# Substitutions in a nanobody against an N-terminal Ras-GEF domain-containing protein

The target was an N-terminal Ras-GEF domain-containing protein from Percomorphaceae, possibly a single domain of it.

Target sequence: TMGSSTLGKAASLDALLVECIHAFDDNGDLHANLLPRTLLLMHRWYVTSTELAGKLLMIYPIWQNKNSCRMTRFWIVTFPAEFNLDLGLIQITEEFREVAAQLGCEEHFKLIDISAM

Starting nanobody, numbered sequentially along the chain: EVQLVESGGGLVQPGGSLRLSCAASGRTSGILTEAWFRQAPGQEREFVAGIYLKGGITLYADSVRGRFTNSRDNSKNTLYLQMNSLRAEDTAVYYCAAIVGLPGSSRYPDYLKFYWGQGTLVTVSS

Here is the predicted structure of the unmutated complex.
Amino acid sequence: TMGSSTLGKAASLDALLVECIHAFDDNGDLHANLLPRTLLLMHRWYVTSTELAGKLLMIYPIWQNKNSCRMTRFWIVTFPAEFNLDLGLIQITEEFREVAAQLGCEEHFKLIDISAM
Amino acid sequence: EVQLVESGGGLVQPGGSLRLSCAASGRTSGILTEAWFRQAPGQEREFVAGIYLKGGITLYADSVRGRFTNSRDNSKNTLYLQMNSLRAEDTAVYYCAAIVGLPGSSRYPDYLKFYWGQGTLVTVSS
């Protein structure tokens, strides 16, 4: 698959999102993997920011995957303007924090904090 | 309590289509997410498709993307899975699941609970 097609042309958004979530190692380090930043730069060609955040929120309780929170934190830190301007994104991000709080995962709750922005 | 009842399974030829339904009843106002899972003989149960009810935001397993569509009729509290271009590897028992946010008490925080249906069999065979 590596040399036969362009990745962005053949891959689904959902598949790329899962790859982004798996790009974070156990310590939350990306090790120069550019896929998460690239997806966040390009996602509006495919889905709204609210929709992307909803997919991340949905992944979290289904698999209790900490990297869904890490991807969200990376988004908040790297592209903060959206989290001040997009009401739908703000609302669903707060809902994500509430889900993390309900699961009792304080570390995950802290990752999805937009109040300092 | 939330009760989930799946229907619509059956025998279909490769390339065919089926529509599964999952009717939710009981205390449905707290449902956050509904999803379809499937389990083939000898395999672990695997995620197929999910929907976050607020806004209808969907997520699909890569193996079914483009072929299956997850949707919801909110007036009937019914989740649907439209399955097109079915393949032999889609043969499985399909389960509906709901993730419900439940209120705690003055002593306990709110919490999440998973509810499952009993499943509906889909067989794709010539």
């Amino acid at each position: 698959t590596m040399g036969s097609s362009t990745l962005g042309k053949a891959a689904s958004l959902d598949a790329l999102l899962v790859e982004c979530i798996h790009a974070f190692d156990d310590n939350g380090d990306l090790h120069a993997n550019l896929l998460p930043r690239t997806l966040l730069l390009m996602h509006r060609w495919y889905v709204t920011s609210t929709e992307l955040a909803g997919k991340l929120l949905m992944i979290y309780p289904i698999w209790q995957n900490k990297n869904s929170c890490r991807m969200t934190r990376f988004w908040i830190v790297t592209f903060p303007a959206e989290f001040n301007l997009d009401l739908g994104l703000i609302q669903i991000t707060e809902e994500f924090r509430e889900v993390a709080a309900q699961l009792g995962c304080e570390e995950h709750f802290k990752l999805i904090d937009i109040s300092a922005m | 309590e939330v009760q989930l009842v799946e229907s619509g399974g059956g025998l279909v030829q490769p390339g065919g289509s089926l529509r599964l339904s999952c009717a939710a009843s009981g205390r449905t106002s707290g449902i956050l997410t509904e999803a379809w899972f499937r389990q083939a003989p000898g395999q672990e149960r695997e995620f197929v498709a999910g929907i976050y009810l607020k806004g209808g935001i969907t997520l699909y397993a890569d193996s079914v993307r483009g072929r299956f569509t997850n949707s919801r009729d909110n007036s009937k509290n019914t989740l649907y899975l439209q399955m097109n271009s079915l393949r032999a590897e889609d043969t499985a028992v399909y389960y509906c699941a709901a993730i419900v946010g439940l209120p705690g008490s003055s002593r306990y925080p709110d919490y999440l609970k998973f509810y499952w249906g009993q499943g509906t069999l889909v067989t794709v065979s010539s």

All structures and outcomes were computed rather than measured, with each effect judged from the predicted interface.

1. I57→L, in the binder's CDR2, underperformed the starting design in silico. The substitution only moved a branch in an aliphatic side chain. Neither version could be placed reliably on the target, so no contact explained the difference, and the starting design remained the parent.

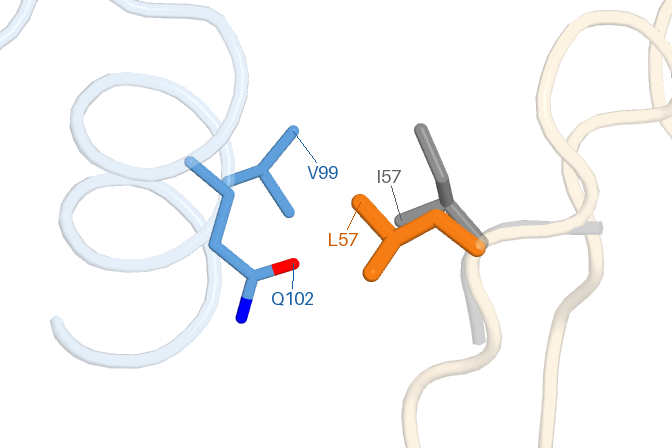
I57→L with the old binder superposed on the new pose, showing the old side chain in gray, the new in orange and target V99 and Q102 in blue. Each close-up shows one of several predicted models, with close polar atoms joined by dashes; the text goes by what most predictions agree on, which may be fewer bonds.

2. Y52→K/L59→I, both in CDR2, also underperformed the parent. An aromatic ring gave way to a flexible cation and a leucine to its β-branched isomer, but the docking stayed too uncertain to interpret either.

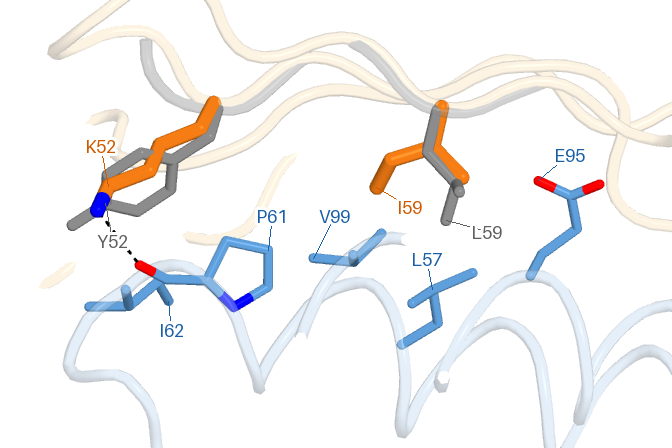
Y52→K/L59→I near target L57, P61, I62, E95 and V99, with the old binder overlaid on the new pose.

3. With Y52→H/D110→Y, the design fell below the parent in silico. CDR2 received a smaller, more polar ring, while CDR3 traded an acid for an aromatic. Again no dependable binding mode emerged.

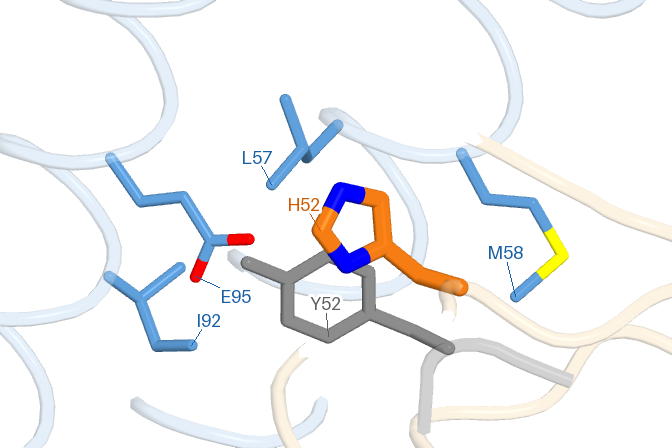
Y52→H beside target L57, M58, I92 and E95.

4. K54→S underperformed as well. It replaced a long, positively charged CDR2 side chain with a short hydroxyl-bearing one. The charge may have mattered, though the unsettled pose gave no firm evidence.

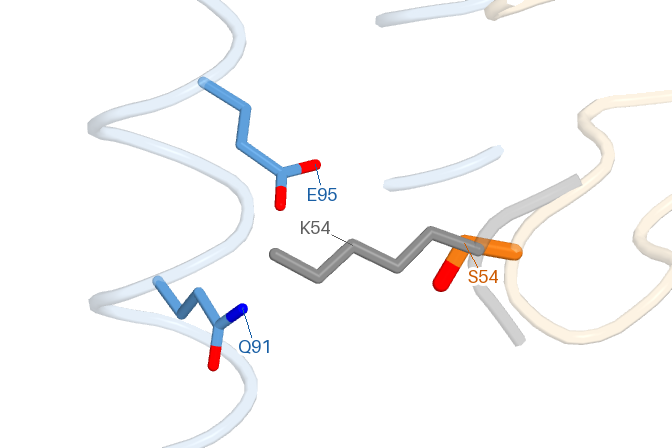
K54→S with target Q91 and E95.

5. L59→N/Y111→M fared worse than the parent in silico. The pair put a polar amide in CDR2 and took a ring out of CDR3. With the binder's placement still doubtful, the cost could not be traced to particular contacts.

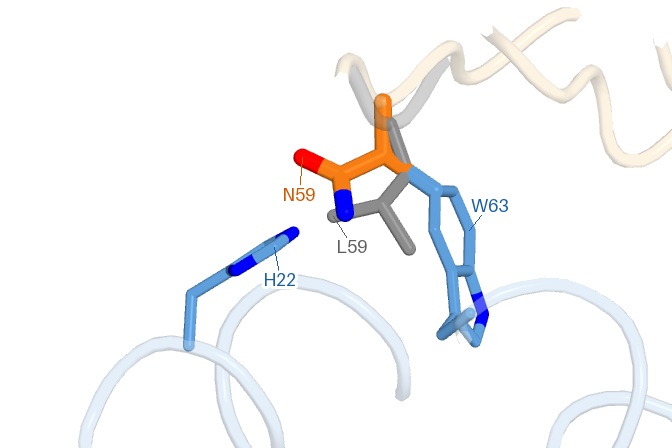
L59→N near target H22 and W63, with the old binder superposed on the new pose.

6. Y52→I underperformed the parent, which was still the starting design. Tested alone, it suggested that an aliphatic side chain was a poor replacement for this CDR2 tyrosine, although there was no trustworthy pose to show why.

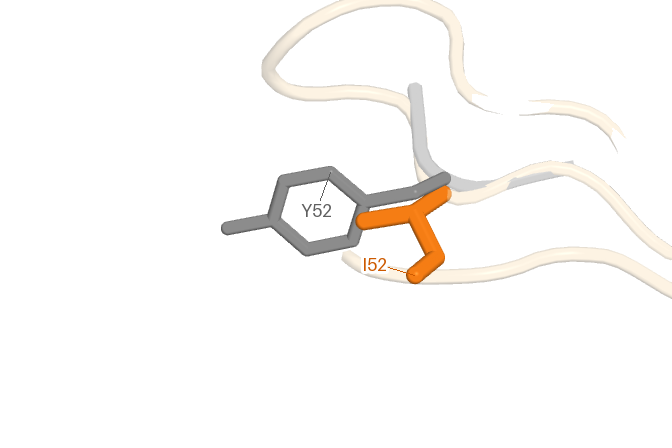
Y52→I with the old binder overlaid on the new pose and no target residue near enough to draw.

7. L112→F, in CDR3, outperformed the parent by a wide margin in silico. The previously ill-defined complex now had a clear pose, with F112 lying against target Y60, P61, Q64 and L103. A broad, flat ring probably covered this largely nonpolar patch better than leucine could. This design became the parent.

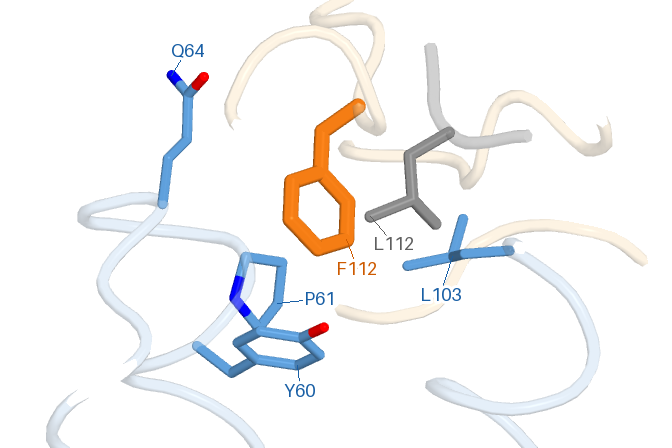
L112→F among target Y60, P61, Q64 and L103, with the old binder superposed on the new pose.

8. I99→V, also in CDR3, underperformed the new parent badly. Binder I99 had rested on target P61, and with just one carbon removed, the complex was no longer reliably placed. The interface at this stage apparently had little packing to spare.

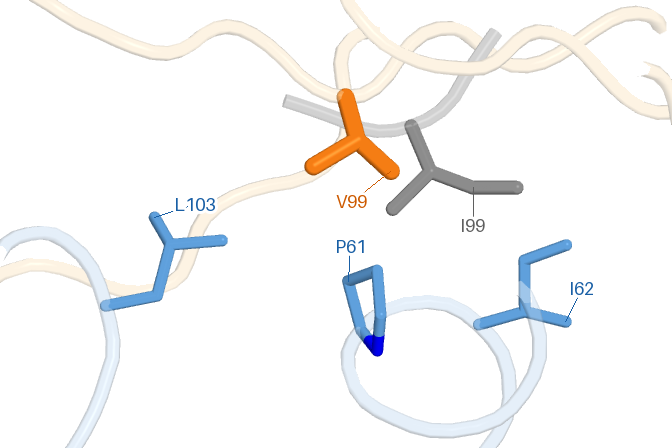
I99→V beside target P61, I62 and L103.

9. The CDR3 pair L102→R/Y108→F outperformed the parent in silico and was carried forward. Binder residue 102 only grazed target L103, whether leucine or arginine. Binder Y108 had touched target K66 and H108, and F108 kept both while adding target Y60, Q64 and N65. Losing the hydroxyl may have let the ring settle more closely, but this design did not separate the two substitutions.

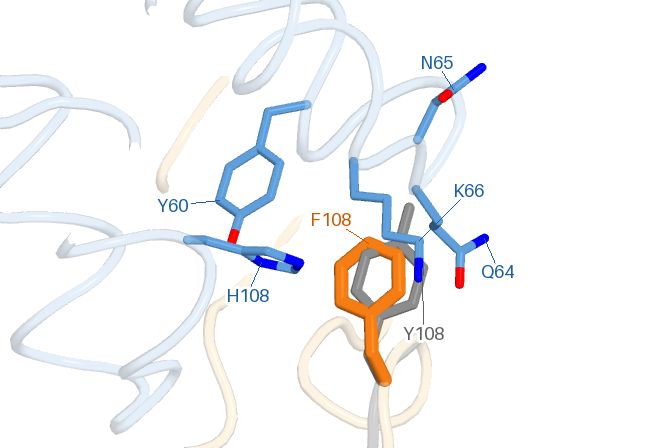
Y108→F with target Y60, Q64, N65, K66 and H108.

10. I99→V/F114→Y fell far short of the parent in silico. In CDR3, V99 reached target L103 as well as P61, while Y114 exchanged the phenylalanine's packing against target I62 and Q64 for a hydrogen bond to the P61 backbone. Contacts shifted elsewhere too: binder L32 left target P61 and V99 for L103, and binder T33 lost P61. The hydrogen bond may have been poor compensation, but valine alone had already been costly in an earlier parent.

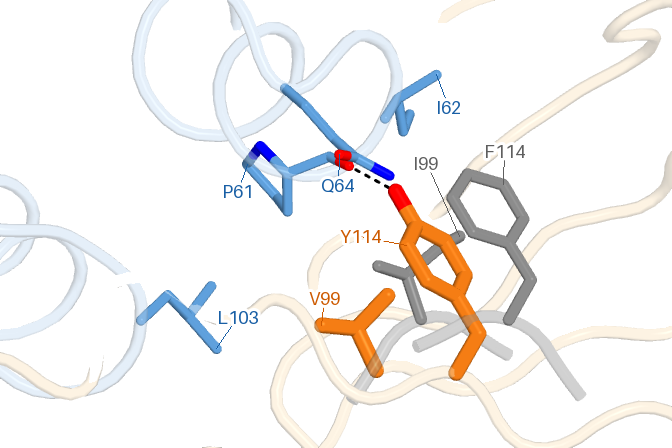
I99→V/F114→Y with target P61, I62, Q64 and L103.

11. G55→R/I99→V outperformed the parent in silico. In CDR2, G55 had made no persistent contact, whereas R55 lay against target I92 and formed a salt bridge with E95, which binder K54 now also packed against. Binder V99 again added target L103 to P61, and in CDR1, L32 moved to target L103 and T33 to M58. Since both earlier valine designs had done poorly, the arginine was the likelier source of the gain, though it was never tested alone. Both substitutions entered the parent.

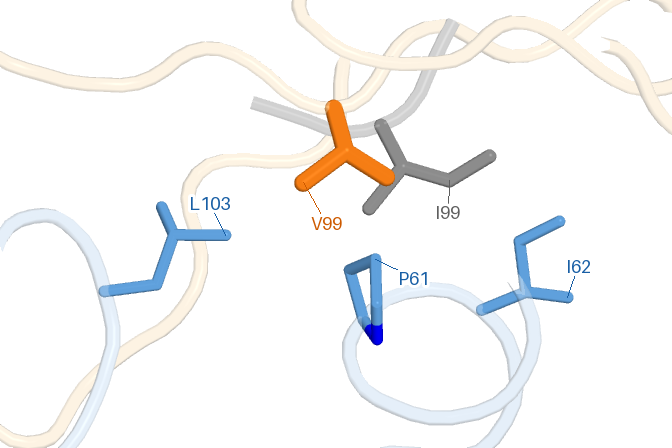
I99→V near target P61, I62 and L103.

12. V99→L/G101→Y, in CDR3, underperformed heavily. L99 kept target P61 but lost L103. Binder G101 had only brushed target Q102 and L103, and Y101 now leaned on Q102. However, binder R102 lost its backbone hydrogen bond to that glutamine, and binder P103 lost its packing there. A bulky ring in place of glycine may have displaced the loop, although the leucine could also have contributed.

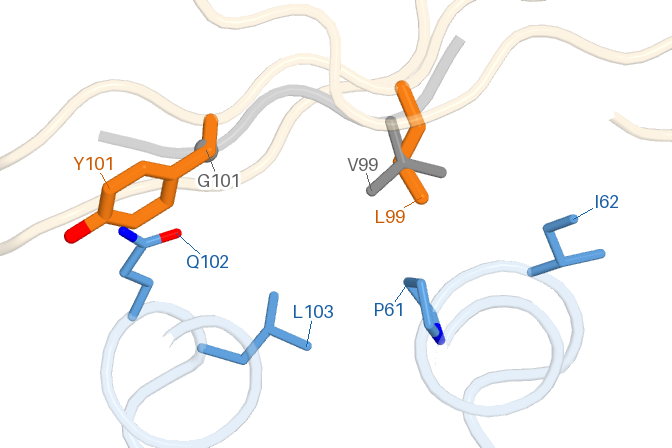
V99→L/G101→Y with target P61, I62, Q102 and L103.

13. V99→D/R102→K performed about level with the parent and was not kept. D99 touched target P61 but not L103, and K102 preserved the hydrogen bond to target Q102, as expected of a main-chain interaction. Binder T33 and F37 picked up target I62 as F114 let go of it, and binder Y52 gained target M58. This redistribution may explain why a charge was tolerated beside a nonpolar surface.

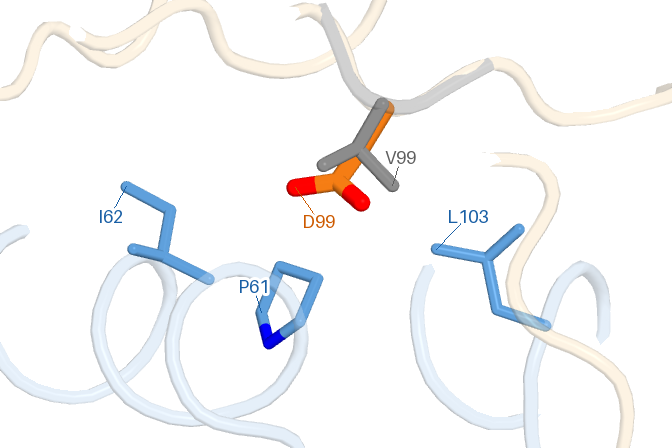
V99→D beside target P61, I62 and L103.

14. With G50→Y/I51→Q in CDR2, the design greatly underperformed in silico. Y50 pressed against target M58 and I62, which glycine had scarcely reached, while Q51 lost the isoleucine's marginal contact with M58. The binder shifted, separating its L32, T33 and Y52 from target V99, M58 and I92, respectively. The tyrosine may have acted as a wedge where there was little room.

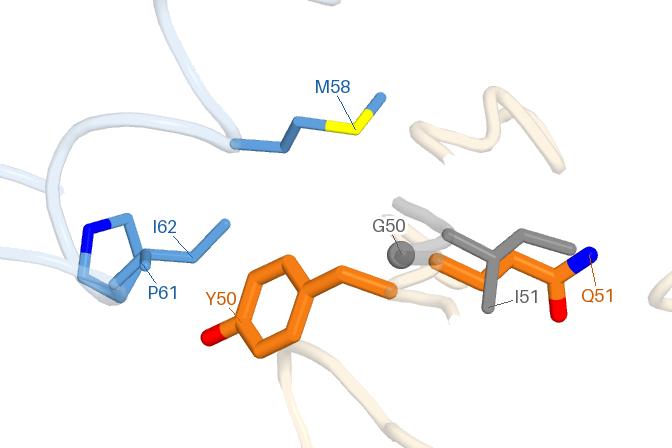
G50→Y/I51→Q with target M58, P61 and I62.

15. F114→D underperformed the parent. The CDR3 ring had covered target I62 and Q64, whereas aspartate only skimmed Q64. Binder T33 and A35 gained contact with target I62, but packing was lost between binder Y52 and target I92 and at two other CDR3 positions. A short carboxylate was presumably a poor match for the isoleucine surface.

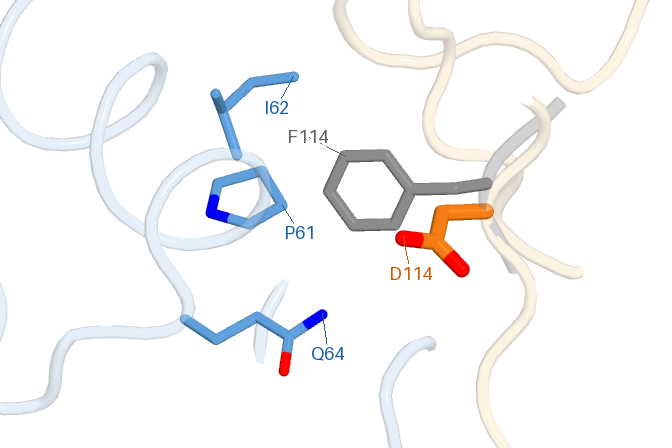
F114→D near target P61, I62 and Q64.

16. T33→S/F112→Y came out far below the parent in silico. CDR1 residue 33 switched from target M58 to I62. Y112 hydrogen-bonded to target Q64 and still packed against Q64 and L103, but no longer against Y60 and P61. Binder L59 also lost target W63. Accommodating the hydroxyl may have drawn the ring off its nonpolar seat, though the serine's share was not isolated.

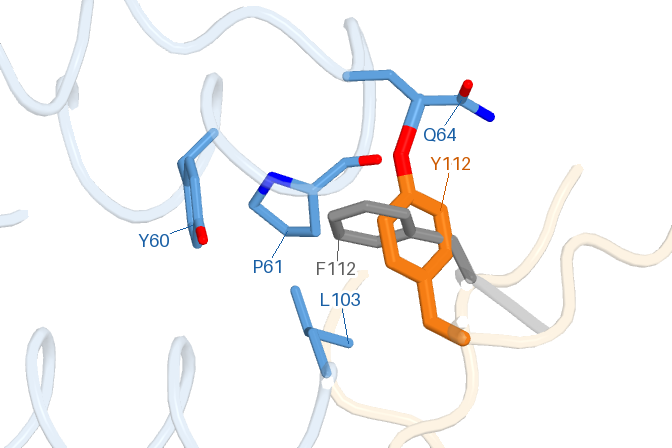
F112→Y among target Y60, P61, Q64 and L103.

17. F108→Y, a return to the starting residue, underperformed the parent. By now F108 sat differently than in design 9, against target A101, C105, E106 and F109, with a main-chain hydrogen bond to A101. Y108 retained only C105, and binder D110 lost its backbone hydrogen bonds to target L103 and G104. The added hydroxyl alone thus seemed enough to disturb this stretch of CDR3.

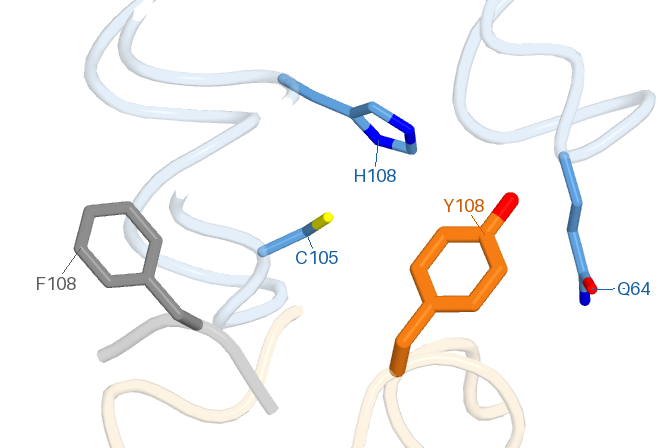
F108→Y near target Q64, C105 and H108, with the old binder overlaid on the new pose.

18. F108→E likewise underperformed in silico. Glutamate made no lasting target contact, giving up both the ring's packing and its main-chain hydrogen bond, and binder L32 and V99 lost target L103. Repulsion from target E106 was possible, but a preference for a wholly nonpolar ring would account for both the tyrosine and the glutamate results.

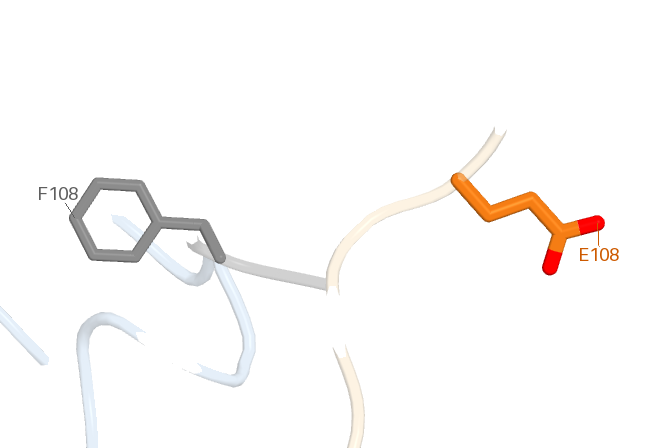
F108→E with the old binder superposed on the new pose and no target residue close enough to show.

The best overall was design 11, which carried G55→R/I99→V/L102→R/Y108→F/L112→F. It far outperformed the starting nanobody in silico, and its interface was predicted with confidence.

Final sequence: EVQLVESGGGLVQPGGSLRLSCAASGRTSGILTEAWFRQAPGQEREFVAGIYLKRGITLYADSVRGRFTNSRDNSKNTLYLQMNSLRAEDTAVYYCAAVVGRPGSSRFPDYFKFYWGQGTLVTVSS

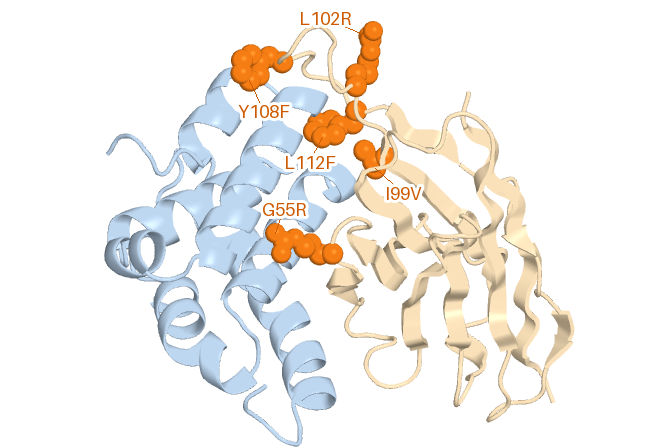
The whole final complex, with the target in pale blue, the binder in pale orange and side chains differing from the start as orange spheres.

The predictions favored a binder with three phenylalanines in CDR3. F112, the one substitution to give a large gain alone, covered target Y60, P61, Q64 and L103. F108 lay against target A101, C105, E106 and F109, and F114 against I62 and Q64. Around these rings, the backbone of binder residues 102, 108, 110 and 111 hydrogen-bonded to the target segment from A101 to G104, so the loop's shape probably mattered alongside its side chains.

In CDR2, the favored arrangement placed positive charge by target E95, where binder K54 and R55 formed salt bridges and Y52 added a hydrogen bond. Hydrophobic binder residues I57 and L59, with framework F47, covered the target surface around M58, I59, I62 and W63. Binder position 99 depended on context and showed no simple side-chain preference.

The predictions argued against hydroxyls or acids in place of the three phenylalanines, most clearly where single substitutions tested this at 108 and 114. They also disfavored bulky rings at binder G50 and G101, although that evidence came only from paired substitutions. Designs that gained a local contact while losing established packing generally fared no better, and often far worse.